# Designing a minibinder against an NAD(P)-dependent oxidoreductase

A phenylalanine on one of the helices of this NAD(P)-dependent oxidoreductase forms a hydrophobic patch with nearby leucines. The site also includes charged and polar residues and several loops. The starting minibinder has 68 residues and meets the site with two helices and the loop between them. Every structure and binding effect described here is computed, not measured.

Target sequence: MSIVVTGATGHLGRHVVEQLLEKVPAEQVTAVVRTPEKAADFAAKGVKIAVADYNSPETFDNVFAAGDKVLLISGNEFDKGRPAQHQVVIDAAKAAGVALLAYTSAPGPLSAALADDHRATEEALLASGLPYSLLRNGWYNENYTENLAPALEHGAVVQAAGDGRISTASRADYAAAAVAVLTGEGHENSTYELGGDEAWSFAEYAAELSKQTGKEIAYNAVSVEAYIGILTGAGLPEPLAAVFAGVDASIEKGELLVTSGDLSRLTGRPTTPIATSIEAALKG

Starting binder: MSKKDRELLKELVEFASQQLDQMYGLYDQMENLMEQGFVMKKELKEFKKKKDKFEELKKEMKELEKKS

Folding the sequences together gives this model.
């Protein structure tokens, strides 16, 4: 039996593999990667490396074995209406007789316009007959803390989210929940709604950034139309600007709130507050 | 190059630096959204090309600024 992680060299995947190595021998972990050079550090630690690509189904031949527990991290060549990439993994896992297929999905309340490929993948997984676990990941602290320079330079956080609140957690927290499912028992045919223990608004975020830096950082709530203009002015193609604006619209509607308690329950500890991630980003 | 031209070039380099900070932040957010399944890889590559070209232009402006 092995624990197999797809997307293992992405940001989430690296947290998952690193945390798995704290709980199981490295030879029980297989990292599925497109670019094996990016996984040299994992290989040096004894992690098995499988080279495979969602776009080339034959590359998944012999990646999985009976009794394996598999984490499917959602693909990075996602195209609207293209759950076929994830179906390749589902089919290969079914043919191998894996014990569990866990999938990093999106929040349940999130609008269909943003989440339709995730919904399609969930449906495909349920239809497969595999023992599954849906890890409906909420938003990352890191989505808002990885580059603070523009807010500090302009003295403002600019978003189209109004008074909306969002339940973020760190990428490491979501990885810890995945690790708990992969290394634990009793998670078959589960759906977990994962999110931070403490919801926050962008007004609160700007206030926290002001507190930690000693600067006056305002929250400038703008319309969706204005926000799209700001993003396209910064060089984003309009379809991508619409995705950013759609996320803010979902925040304003409360679609990124999470009240289940599943994330902290799975990990056995509180989630990481946004203030902690701000502090970490400021320290470098 | 005249003194006024050098001063303008300094201002353009600083403006480019601020724009690049914003582009780096957007790129990082797009990578997170791509990992979460909301951004396509081809669109991220398109934006990366714009960012990389802007970096090259900034480097060229800095080279001109260093010349007497």
């Amino acid at each position: 039996m092995s624990i197999v992680v797809t997307g293992a060299t992405g940001h989430l995947g690296r947290h998952v593999v690193e945390q798995l190595l704290e709980k199981v021998p490295a030879e029980q972990v297989t990292a599925v990667v497109r670019t094996p050079e990016k996984a040299a550090d994992f290989a040096a630690k004894g992690v098995k490396i499988a080279v495979a690509d969602y776009n080339s189904p034959e590359t998944f031949d012999n990646v999985f074995a009976a009794g394996d527990k598999v984490l499917l991290i959602s693909g990075n060549e996602f195209d609207k209406g293209r759950p076929a990439q994830h179906q390749v993994v589902i089919d290969a896992a079914k043919a191998a007789g894996v014990a569990l297929l866990a999938y990093t999905s999106a929040p349940g309340p999130l609008s269909a316009a943003l989440a339709d490929d995730h919904r399609a993948t969930e449906e495909a997984l349920l239809a497969s007959g595999l023992p599954y676990s849906l890890l409906r990941n909420g938003w990352y602290n890191e989505n808002y803390t990885e580059n603070l320079a523009p807010a500090l330079e302009h003295g403002a956080v600019v978003q189209a989210a109004g008074d909306g609140r969002i339940s973020t957690a760190s990428r490491a927290d979501y990885a810890a929940a995945a690790v708990a499912v992969l290394t634990g028992e009793g998670h078959e045919n589960s759906t977990y709604e994962l999110g931070g223990d403490e919801a926050w608004s962008f007004a609160e975020y700007a206030a926290e950034l002001s507190k930690q830096t000693g600067k006056e950082i305002a929250y400038n709530a703008v319309s969706v139309e204005a926000y799209i203009g700001i993003l396209t002015g910064a060089g984003l193609p309009e379809p991508l600007a619409a995705v950013f604006a759609g996320v803010d619209a979902s925040i304003e509607k409360g679609e990124l709130l999470v009240t289940s308690g599943d994330l902290s329950r799975l990990t056995g500890r509180p989630t990481t507050p946004i203030a902690t991630s701000i502090e970490a980003a400021l320290k470098g | 190059m005249s003194k006024k031209d050098r001063e303008l070039l300094k201002e353009l380099v600083e403006f480019a630096s601020q724009q690049l900070d914003q582009m780096y932040g957007l790129y990082d957010q797009m990578e997170n959204l791509m990992e979460q399944g909301f951004v396509m890889k081809k669109e991220l590559k398109e934006f990366k090309k714009k960012k990389d070209k802007f970096e090259e232009l900034k480097k060229e402006m800095k080279e001109l600024e260093k010349k007497s």

Each step mutates the current lead, the best design so far, and is compared with it.

## 1. Q36->M

Q36, late in the binder's first helix, packs against target Y140 and hydrogen-bonds to N143, while its backbone bonds to H118. With Q36->M, the modelled interface improves, and the variant becomes the current lead.

Methionine gives up the N143 bond, keeps the backbone bond and lies against both W139 and Y140. A flexible, nonpolar side chain probably suits these rings better than an amide does. The binder's loop also gains contact with target N76 and R82.

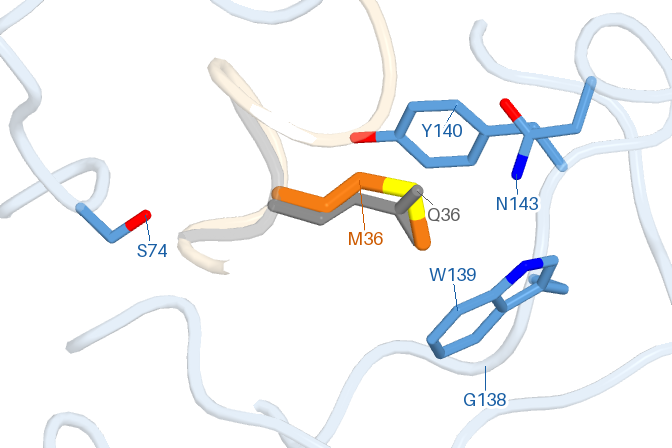
Q36->M beside target W139, Y140 and N143, with the old side chain gray, the new one orange and target residues blue. In every panel, a dashed line is a polar contact in that particular model; the description keeps to bonds found in a majority of the models.

## 2. M40->E and F47->Y

Binder M40, in the loop, touches target N76 and R82, while F47, in the second helix, rests on target G235 and L236. Computed binding goes up with M40->E and F47->Y, and both are carried forward.

E40 now lies against target F78. Y47 keeps the ring's packing and adds a hydrogen bond to the backbone of target A234. That bond is a plausible source of the gain, but neither mutation is tested alone.

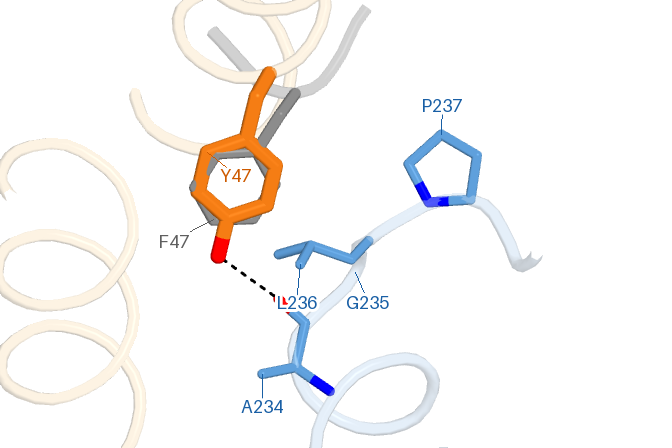
F47->Y beside target A234, G235, L236 and P237.

## 3. E31->F, E35->S and K50->L

In the first helix, binder E31 touches target H11. E35 hydrogen-bonds to the backbone of target H11 and L12 and to Y140, and forms a salt bridge with R171. K50, in the second helix, bonds to the backbone of target G235. Together, E31->F, E35->S and K50->L are predicted to diminish binding sharply, so the current lead stays.

The variant has no reliable pose from which to read contacts. Serine is short and uncharged, and leucine's side chain cannot donate a hydrogen bond, so lost polar anchors are a likely cause.

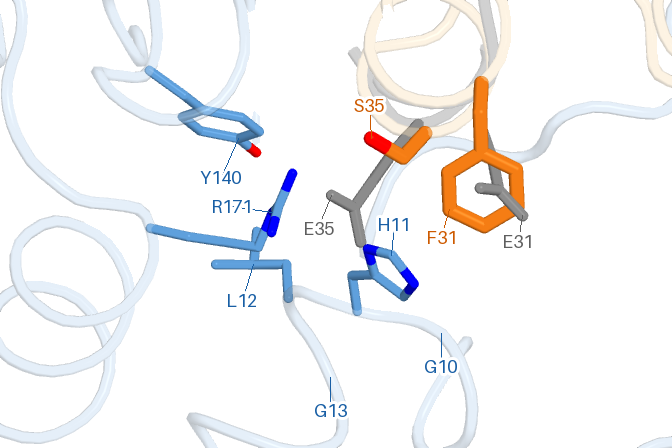
E35->S and E31->F near target H11, L12, Y140 and R171.

## 4. D21->H

Binder D21, in the first helix, sits against target E153, bringing like charges together. After D21->H, computed binding is essentially unchanged, and the mutation is not kept.

Histidine hydrogen-bonds to E153 and packs against A149, while the binder loses contacts with target F78 and N76 elsewhere. These changes may offset each other, or the repulsion may cost little to begin with.

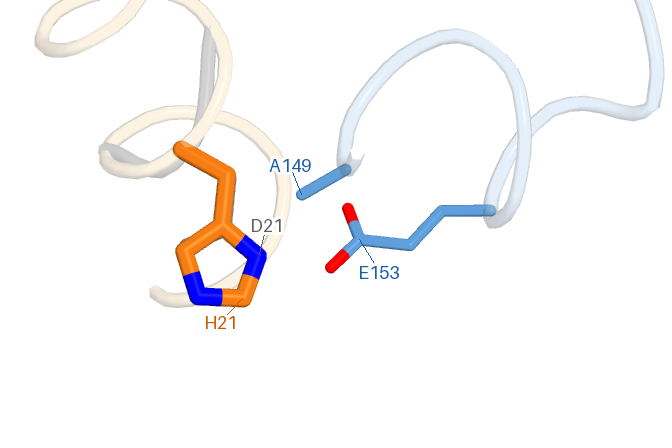
D21->H next to target A149 and E153.

## 5. D21->H, L26->I and Q29->M

Along the first helix, binder D21 faces target E153, L26 packs against L231, L236 and F244, and Q29 touches F244. When D21->H, L26->I and Q29->M are combined, the modelled interface deteriorates. None is retained.

H21 again bonds to E153, I26 keeps leucine's partners, and M29 additionally reaches target N143 and Y144. Elsewhere, binder E31 loses target H11 and binder E35 loses its bond to Y140. The contacts do not single out a cause.

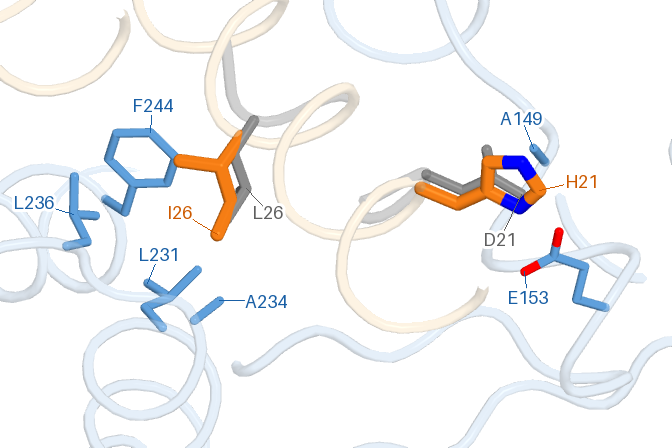
L26->I and D21->H with target A149, E153, L231, L236 and F244.

## 6. Q19->E, L26->V and K50->R

Binder Q19, in the first helix, only grazes target G233, L26 sits in the hydrophobic patch, and K50 bonds to the G235 backbone. The mutations Q19->E, L26->V and K50->R send computed binding far down and are discarded.

R50 preserves the backbone bond, but E19 finds no stable partner and V26 no longer reaches target L231. Valine may be too small to fill the patch, though its share of the loss is not isolated.

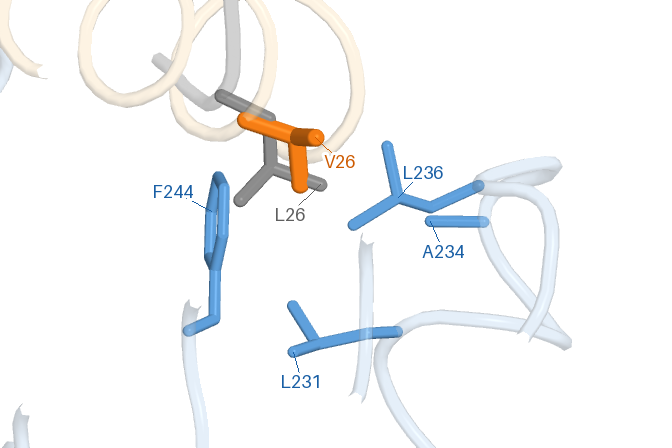
L26->V among target L231, A234, L236 and F244.

## 7. Q18->F and M34->N

In the first helix, binder Q18 brushes target E153, and M34 packs against target N76. Introducing Q18->F and M34->N is predicted to diminish binding greatly, leaving the current lead in place.

F18 makes only glancing contact with target E153 and H154. N34 gains hydrogen bonds to N76, including its backbone, while binder E31 and K41 lose packing against the target. The new bonds may not repay the cost of stripping water from an amide, and asparagine also favors helices less than methionine does.

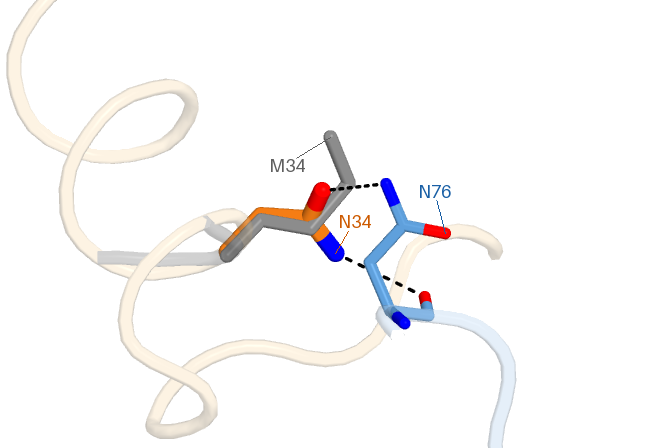
M34->N beside target N76.

## 8. L26->I, D28->S and M30->L

In the first helix, binder L26 touches target L231, L236 and F244, and M30 touches L240 and F244. D28 lies at the fringe of target E146 and N147. With L26->I, D28->S and M30->L, the modelled interface improves, and this design takes over as the current lead.

I26 holds the same partners, L30 packs against L236 and F244, and S28 hydrogen-bonds to E146. Replacing an acid near a glutamate with a hydrogen-bond donor plausibly helps, as may leucine's fit in the patch. L26->I also appeared in the unfavorable step 5, so its own effect is unclear.

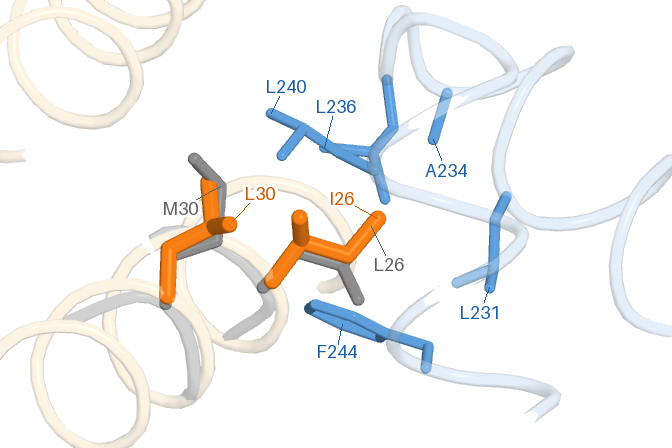
L26->I and M30->L among target L231, A234, L236, L240 and F244.

## 9. Q18->Y, L33->I and E35->L

Binder Q18 skims target E153 and H154, L33 packs against F244, and E35 links the H11 and L12 backbone with R171. Computed binding goes down steeply with Q18->Y, L33->I and E35->L, and none is adopted.

No dependable pose emerges. Leucine can make neither the glutamate's hydrogen bonds nor its salt bridge, which echoes step 3, although the other mutations may contribute.

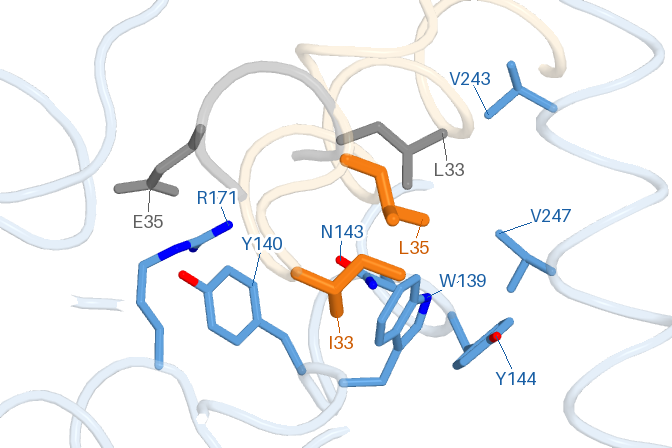
E35->L and L33->I, laid onto the earlier design's pose, near target W139, Y140, N143 and R171.

## 10. Y24->Q, E35->H and Y47->T

Binder Y24, in the first helix, hardly meets target N147. E35 holds its polar network, and Y47 lies on target G235 and L236 while bonding to A234. Under Y24->Q, E35->H and Y47->T, the modelled interface deteriorates severely, so the current lead stands.

Q24 remains peripheral. H35 touches target H11 but lacks the backbone bonds and salt bridge, and T47 only skirts target L236, P237 and L240. Weakening an anchor on each helix probably explains the drop.

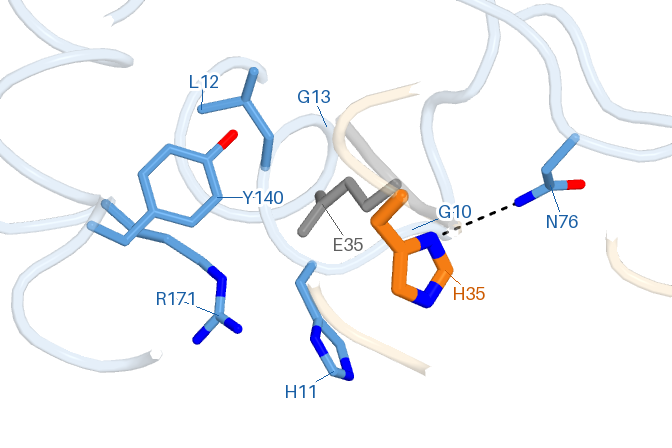
E35->H near target H11, L12, Y140 and R171.

## 11. L30->A, E43->R and Y47->R

Binder L30 packs against target L236 and F244. From the second helix, E43 touches target L240 and Y47 covers G235 and L236. The set L30->A, E43->R and Y47->R is predicted to diminish binding heavily and is dropped.

The variant's placement is too uncertain to assign contacts. Alanine presumably leaves a gap in the hydrophobic patch, while the arginines bring positive charge to a largely nonpolar surface.

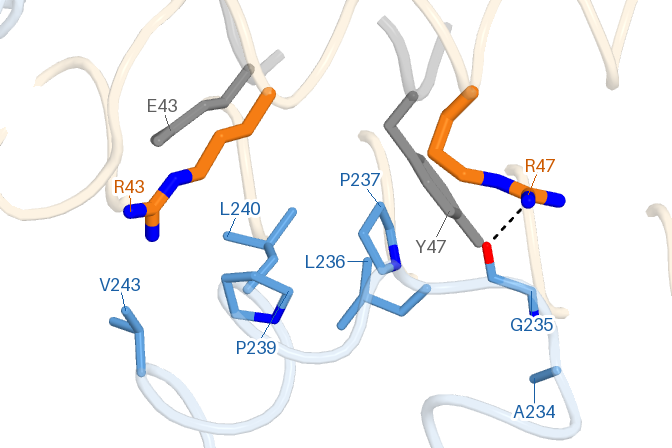
Y47->R and E43->R near target A234, G235, L236 and L240.

## 12. Q19->W, D21->F and F38->W

In the current lead, Q19 bonds to the backbone of target G233, and D21 touches A149 and E153. Binder F38, in the loop, nestles among target A106, L110, L114, H118 and W139. With Q19->W, D21->F and F38->W, computed binding goes down by a wide margin, and the variant is set aside.

There is no trustworthy pose to inspect. Tryptophan may be too bulky for the pocket that holds phenylalanine, but the other new rings could also disturb the fit.

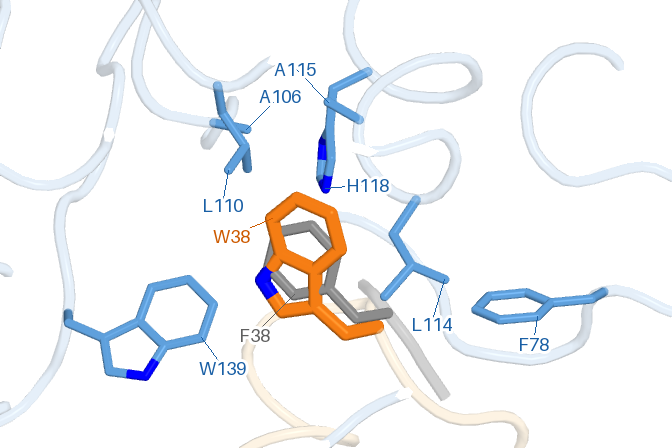
F38->W among target A106, L110, L114, H118 and W139.

## 13. Q19->N and E40->V

Binder Q19 reaches the backbone of target G233, and E40 rests against target F78. After Q19->N and E40->V, the modelled interface deteriorates markedly, and neither is kept.

N19 has no lasting contact, and V40 leaves F78, only brushing target R82. Both side chains are shorter than those they replace, so lost reach is a reasonable explanation.

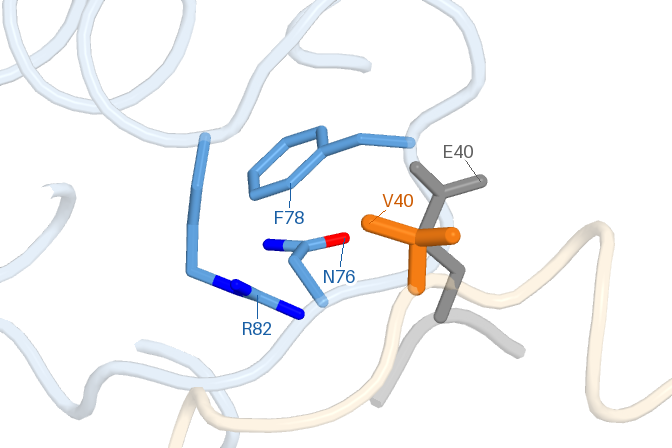
E40->V near target N76, F78 and R82.

## 14. Q29->M

Binder Q29 packs against target F244. On its own, Q29->M leaves computed binding about level, and the current lead is retained.

Methionine keeps F244 and adds target N143 and Y144, as in step 5. The extra packing may merely balance the loss of a polar group.

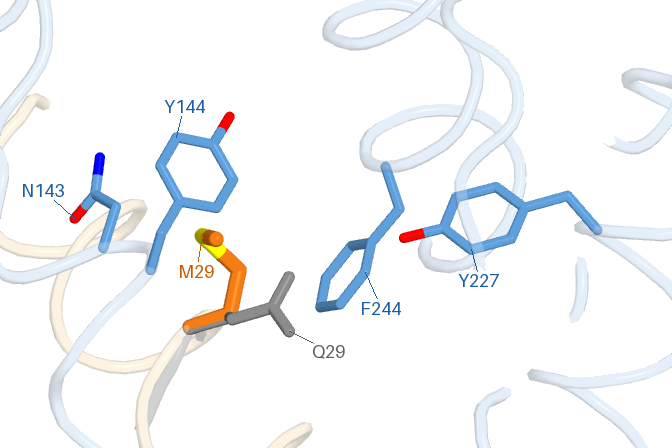
Q29->M among target N143, Y144, Y227 and F244.

## The final design and what the target favors

The best design is the one from step 8, which carries L26->I, D28->S, M30->L, Q36->M, M40->E and F47->Y. Its interface is modelled with confidence, and it is predicted to bind far better than the start.

Final binder: MSKKDRELLKELVEFASQQLDQMYGIYSQLENLMEMGFVEKKELKEYKKKKDKFEELKKEMKELEKKS

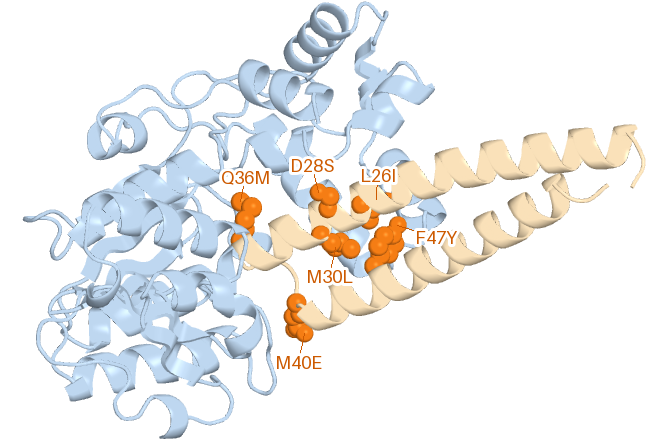
The final complex, with the target pale blue, the binder pale orange and side chains that differ from the start as orange spheres.

The predictions favor substantial aliphatic side chains at binder positions 26, 30 and 33, covering the patch around target F244. They favor methionine at 36 against target W139 and Y140, the only gain traced to a single mutation. The best design also keeps phenylalanine in the pocket at 38 and tyrosine at 47 over target G235 and L236.

On the polar side, they favor glutamate at binder position 35, joining target R171 to the H11 and L12 backbone. Binder N32, never varied, bonds to target N143, E146 and R171. Serine at 28 suits target E146, and Q19, E40 and K50 appear to need their reach. Histidine at 21 and methionine at 29 add contacts without predicted benefit.

The predictions argue against replacing E35, shrinking the hydrophobic side chains, enlarging F38, putting asparagine at 34 or removing the ring at 47. Each of these warnings comes from combined mutations, so the blame on any one position remains an inference.